# Swapping side chains on a nanobody against a DUF427 protein

An arginine on a helix stood out in this site on the DUF427 domain-containing protein from Nonomuraea terrae, a positive charge beside a surface rich in methionine and valine.

Target sequence: MKAVAGETVVAEAANEAVVMMEGNVYFPPDSVVAGVLRDSATPYTCPWKGRAQYHDVLVGETVLNDGAWSYPDVNKSAAARVGRDFSGYVAFDGRQVRIEV

Starting nanobody sequence: DVQLVESGGGSVQAGGSLRLSCAASGRTSSIFSVAWFRQAPGKEREFVVAIDLRYGITSYADSVKGRFTISVDNAKDTVYLQMNSLKPEDTAVYYCAAGDIFTRTTDGDDYWGLGTQVTVSS

Predicted structure:
Amino acid sequence: MKAVAGETVVAEAANEAVVMMEGNVYFPPDSVVAGVLRDSATPYTCPWKGRAQYHDVLVGETVLNDGAWSYPDVNKSAAARVGRDFSGYVAFDGRQVRIEV
Amino acid sequence: DVQLVESGGGSVQAGGSLRLSCAASGRTSSIFSVAWFRQAPGKEREFVVAIDLRYGITSYADSVKGRFTISVDNAKDTVYLQMNSLKPEDTAVYYCAAGDIFTRTTDGDDYWGLGTQVTVSS
């Protein structure tokens, strides 16, 4: 699976390496292209996954504001529900970044 | 609310085939994943297979790989489980489950069918 912003691949992982939930694809942190993410100050806490970290996606001169998010410290109950710890996995905003299989 | 109805269970000789169906009705647009679980008498419920409806990505339990195939008919809101080369160990009640998490865990699925019996004779 690939996450693609315009013509630029920003993440790529094997299908079995991603986590899919709530209509989003969560990429392992080591599958995200280095330097494409910048932390955002946008606050959010998911009721069951925990505190989110929003990221801007940097693609050449373009900045996709809050184009991605991750959960740096996934709640233990959420990891149990999903069947794996997805802390640090990166999901992309489908309005700004598309998924290619 | 989503309702799931399994069908296609029955009795078959070892080496035979069955096709299970899971028909979904109600607010199906909120469903992103469908899974099959099974429970044999005296055993815990076990994961069989899951499919992500958006991308068609599948995950099979090792015990069924190569024998079982999951597929989707979006026009009918129905998921199928083709079971080939059936063994007596496959005897169980088969449940479909659905939700918004692609997972092998029972806690990840919000909706469950009532189950359909599969019996494989030696």

All structures and effects described here were computed, with designs judged at their predicted interfaces, and none was measured. Residues are numbered sequentially along each chain, without an antibody numbering scheme.

In the starting model, the nanobody's CDR3 ran along target M20, M21 and E22 and reached that arginine, R81. CDR2 covered neighbouring strand residues, while CDR1 met the target's E22–G23 loop. Each variant was built on, and compared with, the best design so far, called the working design.

## 1. T106E

With T106E in CDR3, the nanobody was predicted to bind more tightly, and this became the working design. Neither the threonine nor the negatively charged glutamate made a steady contact with the target, so the contacts did not explain the gain.

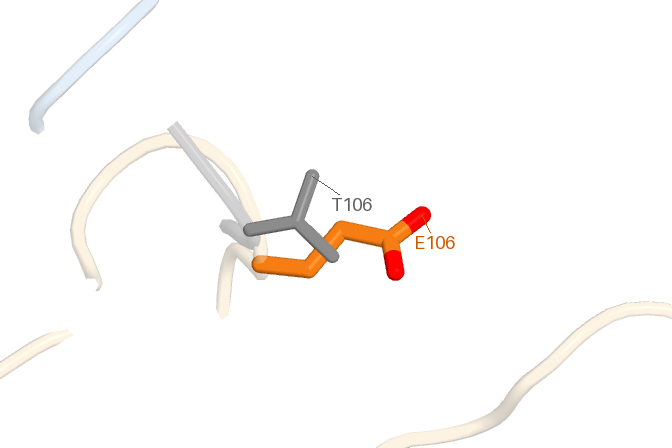
T106E is shown with the old side chain gray and the new one orange; target residues, blue in these close-ups, were too distant to draw. The close-ups each come from a single predicted structure, whose polar contacts are dashed; some don't hold up in repeat predictions, and the text doesn't count them.

## 2. R54K/F102L/D107V

R54K/F102L/D107V was predicted to bind far more weakly. In CDR2, R54 had hydrogen-bonded to the target's G23 backbone. In CDR3, F102 had packed against target M20 and paired with its backbone, while D107 only grazed target R81. The variant could not be placed reliably, and no single swap could be blamed.

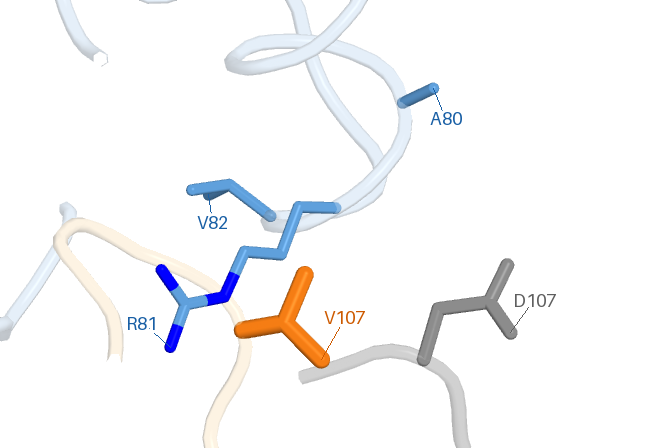
D107V is overlaid on the earlier pose near target A80, R81 and V82.

## 3. T105N

On its own, T105N was expected to hurt binding badly. This CDR3 threonine had hydrogen-bonded to the backbone of target R81. Asparagine can also donate a hydrogen bond, with a different reach, but the complex became too uncertain to show what it did in this background.

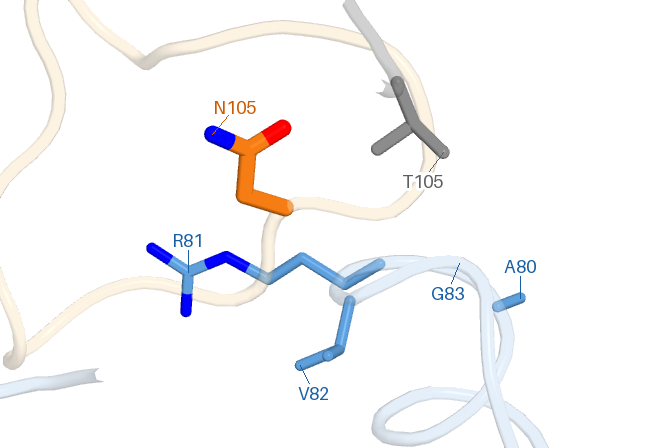
T105N is overlaid on the earlier pose beside target A80, R81, V82 and G83.

## 4. F32H/I57V/D110L

Predicted binding was much worse for F32H/I57V/D110L, which had no trustworthy pose. F32 in CDR1 had rested on target E22 and G23, I57 in CDR2 on target N15 and M20, and D110 in CDR3 had formed a salt bridge with target R81. A more polar ring, a shorter side chain and a lost charge could each have contributed.

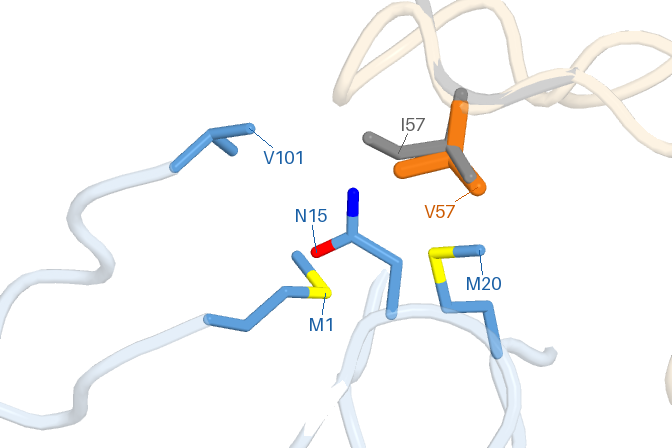
I57V is overlaid on the earlier pose near target M1, N15, M20 and V101.

## 5. D100Y/F102S/G108D

The CDR3 swaps D100Y/F102S/G108D were predicted to weaken binding greatly. D100 and F102 had made backbone hydrogen bonds with target E22 and M20, respectively, and G108 had brushed target R81. Serine offered little to replace the phenyl ring against methionine, a plausible cost, though the model gave no dependable arrangement to inspect.

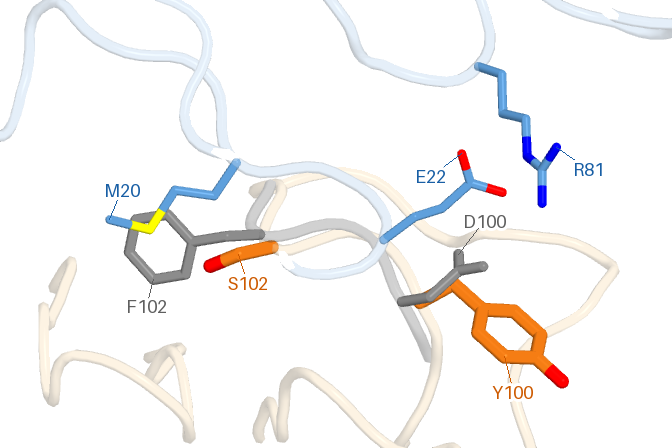
D100Y and F102S are shown with target M20, E22 and R81.

## 6. Y55V/F102S/G108W

Y55V/F102S/G108W was also predicted to bind far worse, with its position on the target unresolved. Y55 in CDR2 had covered a hydrophobic patch of target M1, V25, I99 and V101, which valine would struggle to span. The variant also lost the F102 ring and put a bulky tryptophan in place of a flexible glycine near target R81.

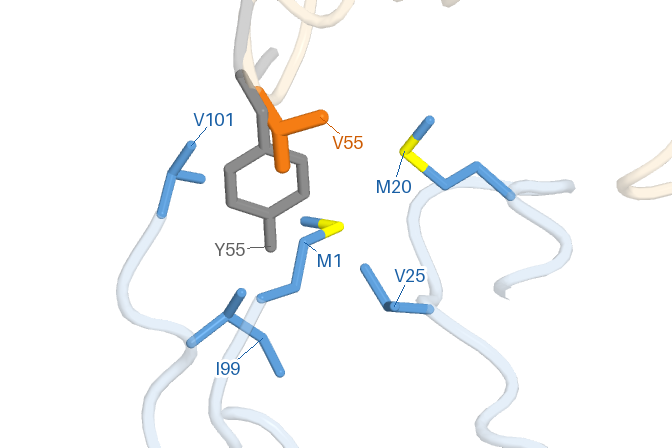
Y55V is overlaid on the earlier pose among target M1, M20, V25, I99 and V101.

## 7. F32S/I57H/D110Q

F32S/I57H/D110Q was expected to hurt severely. The side chains that had packed on the target's E22–G23 loop and on its N15 and M20 both became polar, and glutamine lacked the charge to pair with target R81. No convincing complex emerged, so these possible costs could not be separated.

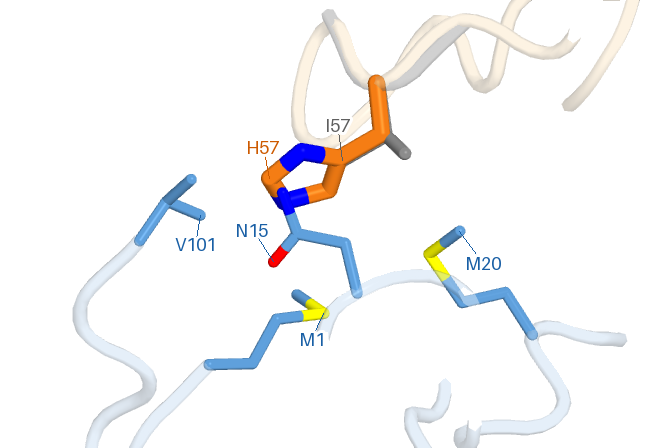
I57H is overlaid on the earlier pose near target M1, N15, M20 and V101.

## 8. D52E

The CDR2 swap D52E was predicted to bind better and was carried forward. Both acids packed against target M20. Glutamate's extra methylene may have offered the methionine more nonpolar surface while keeping the charge, although the contact partner stayed the same.

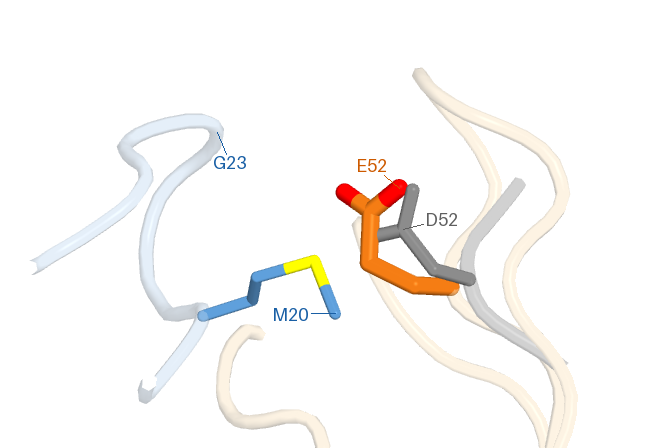
D52E is shown beside target M20 and G23.

## 9. E52M/I101L/T105S

With E52M/I101L/T105S, the nanobody was predicted to bind much more weakly and could not be positioned with confidence. In the working design, I101 of CDR3 sat among target M21, W48, R81 and V82, where leucine's different branching might have fitted poorly. The acid against target M20 and the threonine bonded to the target's R81 backbone changed too, leaving the cause open.

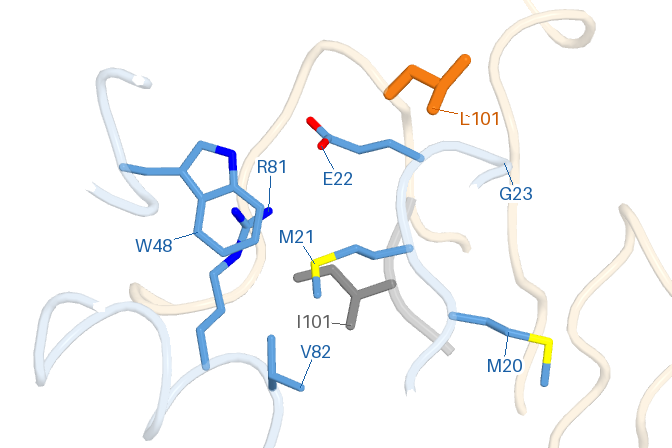
I101L is overlaid on the earlier pose among target residues including M21, W48, R81 and V82.

## 10. R54K/T105N/D107L

R54K/T105N/D107L was predicted to bind far worse. R54 and T105 had hydrogen-bonded to the backbones of target G23 and R81, and D107 had lain at the rim. Both replacements at the bonding positions could still donate hydrogen bonds, and with the pose uncertain, the contacts offered no clear explanation.

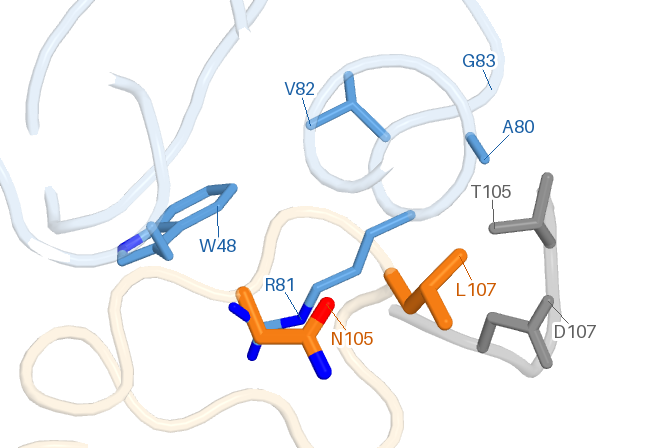
T105N and D107L are overlaid on the earlier pose near target W48, A80, R81, V82 and G83.

## 11. R54K/D100N/D107E

R54K/D100N/D107E was predicted to bind more tightly, and all three swaps entered the working design. K54 kept arginine's hydrogen bond and packing at target G23, so lysine itself was acceptable here, and E107 only skimmed target A80 and R81.

D100 had by then formed a salt bridge with target R81, but it also sat close to the like charge of target E22. N100 gave up both while keeping its backbone bond and packing with E22. Relief of that repulsion may have outweighed the lost bridge, though the swap was not tested alone.

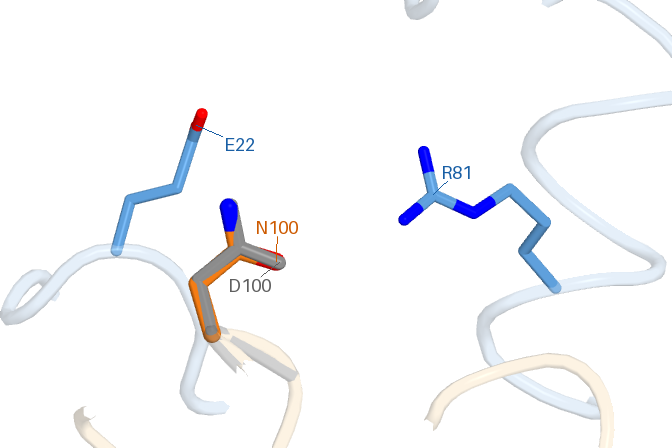
D100N is shown with target E22 and R81.

## 12. T105N

In the new background, T105N left predicted binding about the same and was not kept. Asparagine hydrogen-bonded to the backbone of target A80, where threonine had bonded to that of R81, apparently an even trade. The contrast with variant 3 suggested that this swap's effect depended on the rest of the nanobody.

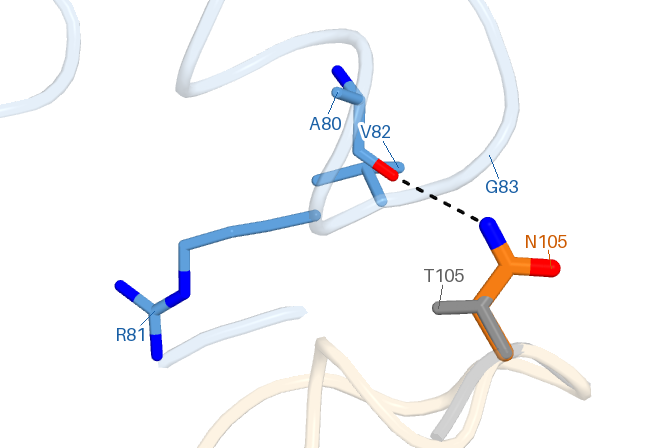
T105N is shown beside target A80, R81, V82 and G83.

## 13. N100H/T105R/D109Y

The CDR3 swaps N100H/T105R/D109Y were together expected to help and were carried forward. H100 kept the backbone bond and packing with target E22 and also reached target W48, whose indole is a suitable partner for another ring. R105 packed on target G83 and gave up the hydrogen bond to the target's R81 backbone, which the nanobody's T103 now made instead.

Position 109 had no steady target contact before or after, and I57 lost touch with target N15. The added packing may have driven the gain, but no one swap could be credited.

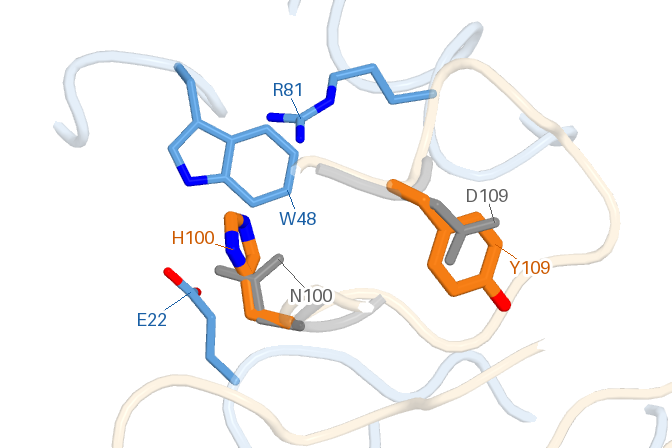
N100H and D109Y are shown with target E22, W48 and R81.

## 14. I101G

The single swap I101G was predicted to bind far more weakly. Isoleucine had packed against target M21, W48, R81 and V82, whereas glycine only grazed target M20 and M21. Removing the side chain probably left a hydrophobic hollow unfilled, and may also have loosened CDR3 between its backbone bonds to the target.

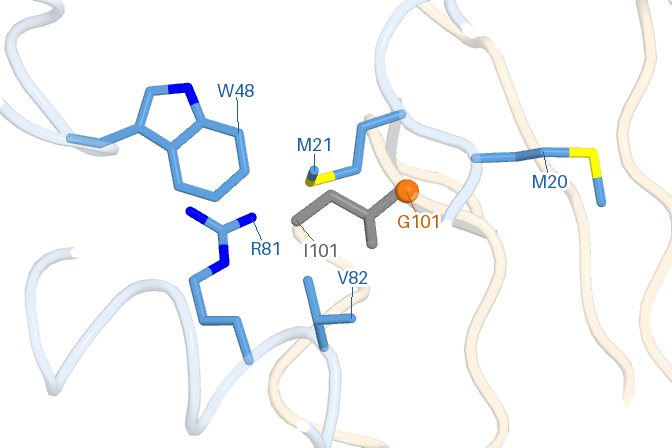
I101G is shown with target M20, M21, W48, R81 and V82.

## 15. K54Y/F102L/R105Y

K54Y/F102L/R105Y was predicted to bind worse. Y54 lost lysine's hydrogen bond and packing at target G23 and found no steady replacement. L102 kept both the backbone bond and the packing with target M20, Y105 still lay on target G83, and the nanobody's Y55 gained contact with M20. The loss at G23 was the most visible suspect, though it was not isolated.

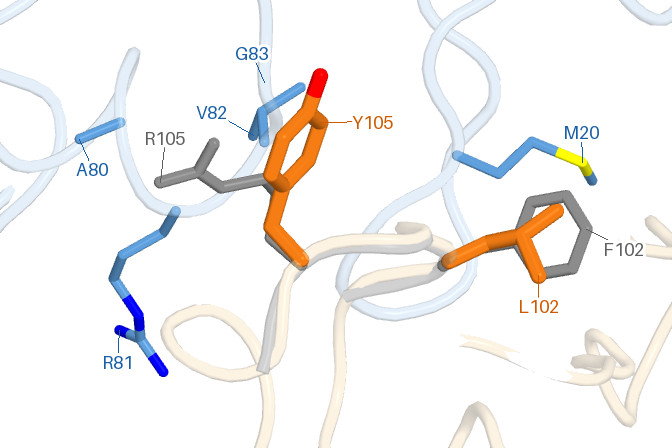
R105Y and F102L are shown with target M20, A80, R81, V82 and G83.

## 16. F32L/K54R/Y55Q

F32L/K54R/Y55Q was expected to hurt a great deal, and its placement was unreliable. Arginine at 54 had bonded to target G23 in earlier designs, making it a less likely cause. Suspicion fell more on the two lost rings, F32 against the target's E22–G23 loop and Y55 on the patch around target V25 and I99, where polar glutamine seemed a poor match.

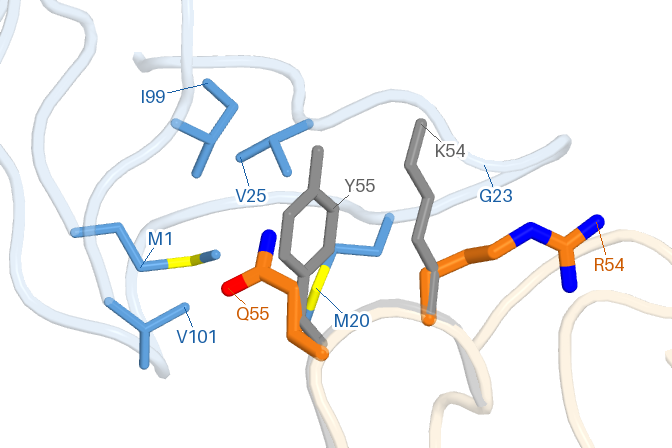
Y55Q and K54R are overlaid on the earlier pose near target M1, M20, G23, V25, I99 and V101.

## 17. E52G/F102P/G108P

For E52G/F102P/G108P, predicted binding was far weaker, with no credible pose. E52 and F102 had both packed on target M20. Glycine removed one side chain, and proline replaced the other while lacking the amide hydrogen that backbone pairing can require. A second proline, at the rim near target R81, may have further distorted CDR3.

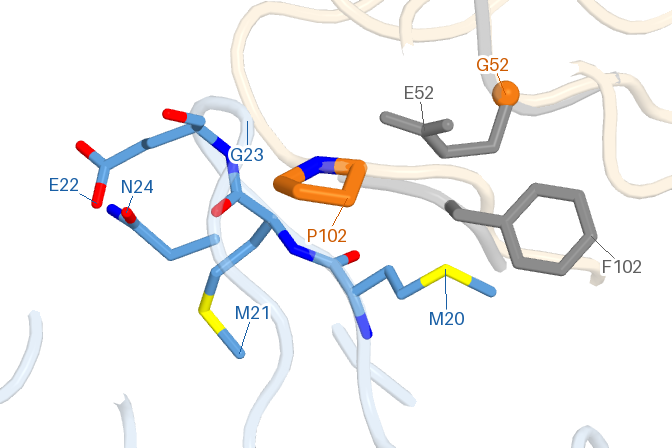
F102P and E52G are overlaid on the earlier pose along target M20 through N24.

## 18. I57Y/H100M/R105W

I57Y/H100M/R105W was predicted to bind more weakly. Y57 added target M1 and N15 to its contact with M20, M100 kept histidine's contacts with target E22 and W48, and W105 stayed on target G83. Elsewhere, the nanobody's Y55 lost target M1, and its T103 lost both the bond to the target's R81 backbone and its packing on V82. The larger rings may have gained room at their neighbours' expense.

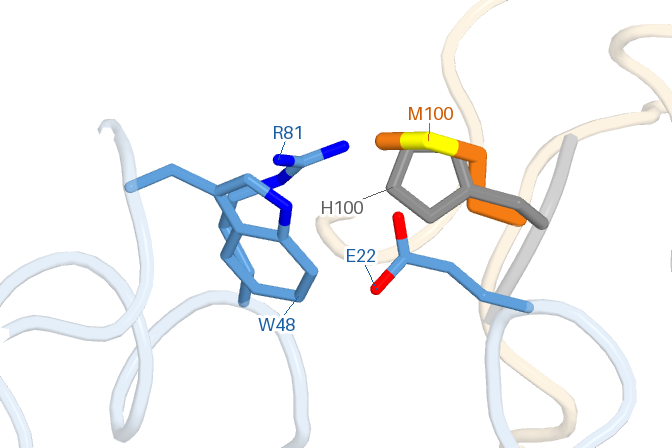
H100M is shown with target E22, W48 and R81.

## The final design

Variant 13 was the best overall, predicted to bind far better than the starting nanobody and with a confidently modelled interface. Relative to the start, it carried D52E/R54K/D100H/T105R/T106E/D107E/D109Y.

Final nanobody sequence: DVQLVESGGGSVQAGGSLRLSCAASGRTSSIFSVAWFRQAPGKEREFVVAIELKYGITSYADSVKGRFTISVDNAKDTVYLQMNSLKPEDTAVYYCAAGHIFTRREEGYDYWGLGTQVTVSS

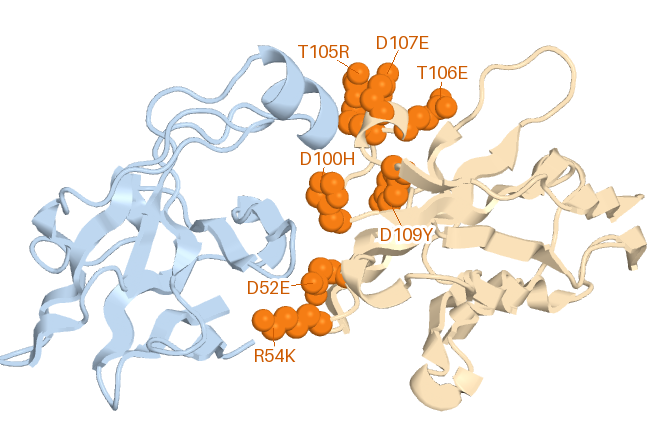
The whole final complex is shown with the target pale blue, the nanobody pale orange and the side chains that differ from the start as orange spheres.

## What this target wants from a binder

The predictions favored a CDR3 that paired its backbone with target E22 and M20 through positions 100 and 102, with isoleucine at 101 filling the space among target M21, W48, R81 and V82. Around this core, they favored an uncharged residue at 100 able to reach target W48, a hydrophobic one at 102, and threonine at 103 bonding to the target's R81 and V82 backbone. Position 105 accepted threonine, asparagine or arginine in the right background.

In CDR2, the models preferred glutamate to aspartate at 52, against target M20, and a long hydrogen-bond donor at 54, lysine or arginine, for target G23. The best design also kept F32 on the target's E22–G23 loop, Y55 on its hydrophobic patch, I57 on its M20 and D110 paired with its R81, although these four were only ever changed in groups.

The predictions argued most directly against stripping the side chain from 101. More tentatively, they disfavored an acid next to target E22, serine or proline at 102, small or polar replacements for the rings at 32 and 55, and added bulk that disturbed neighbouring contacts.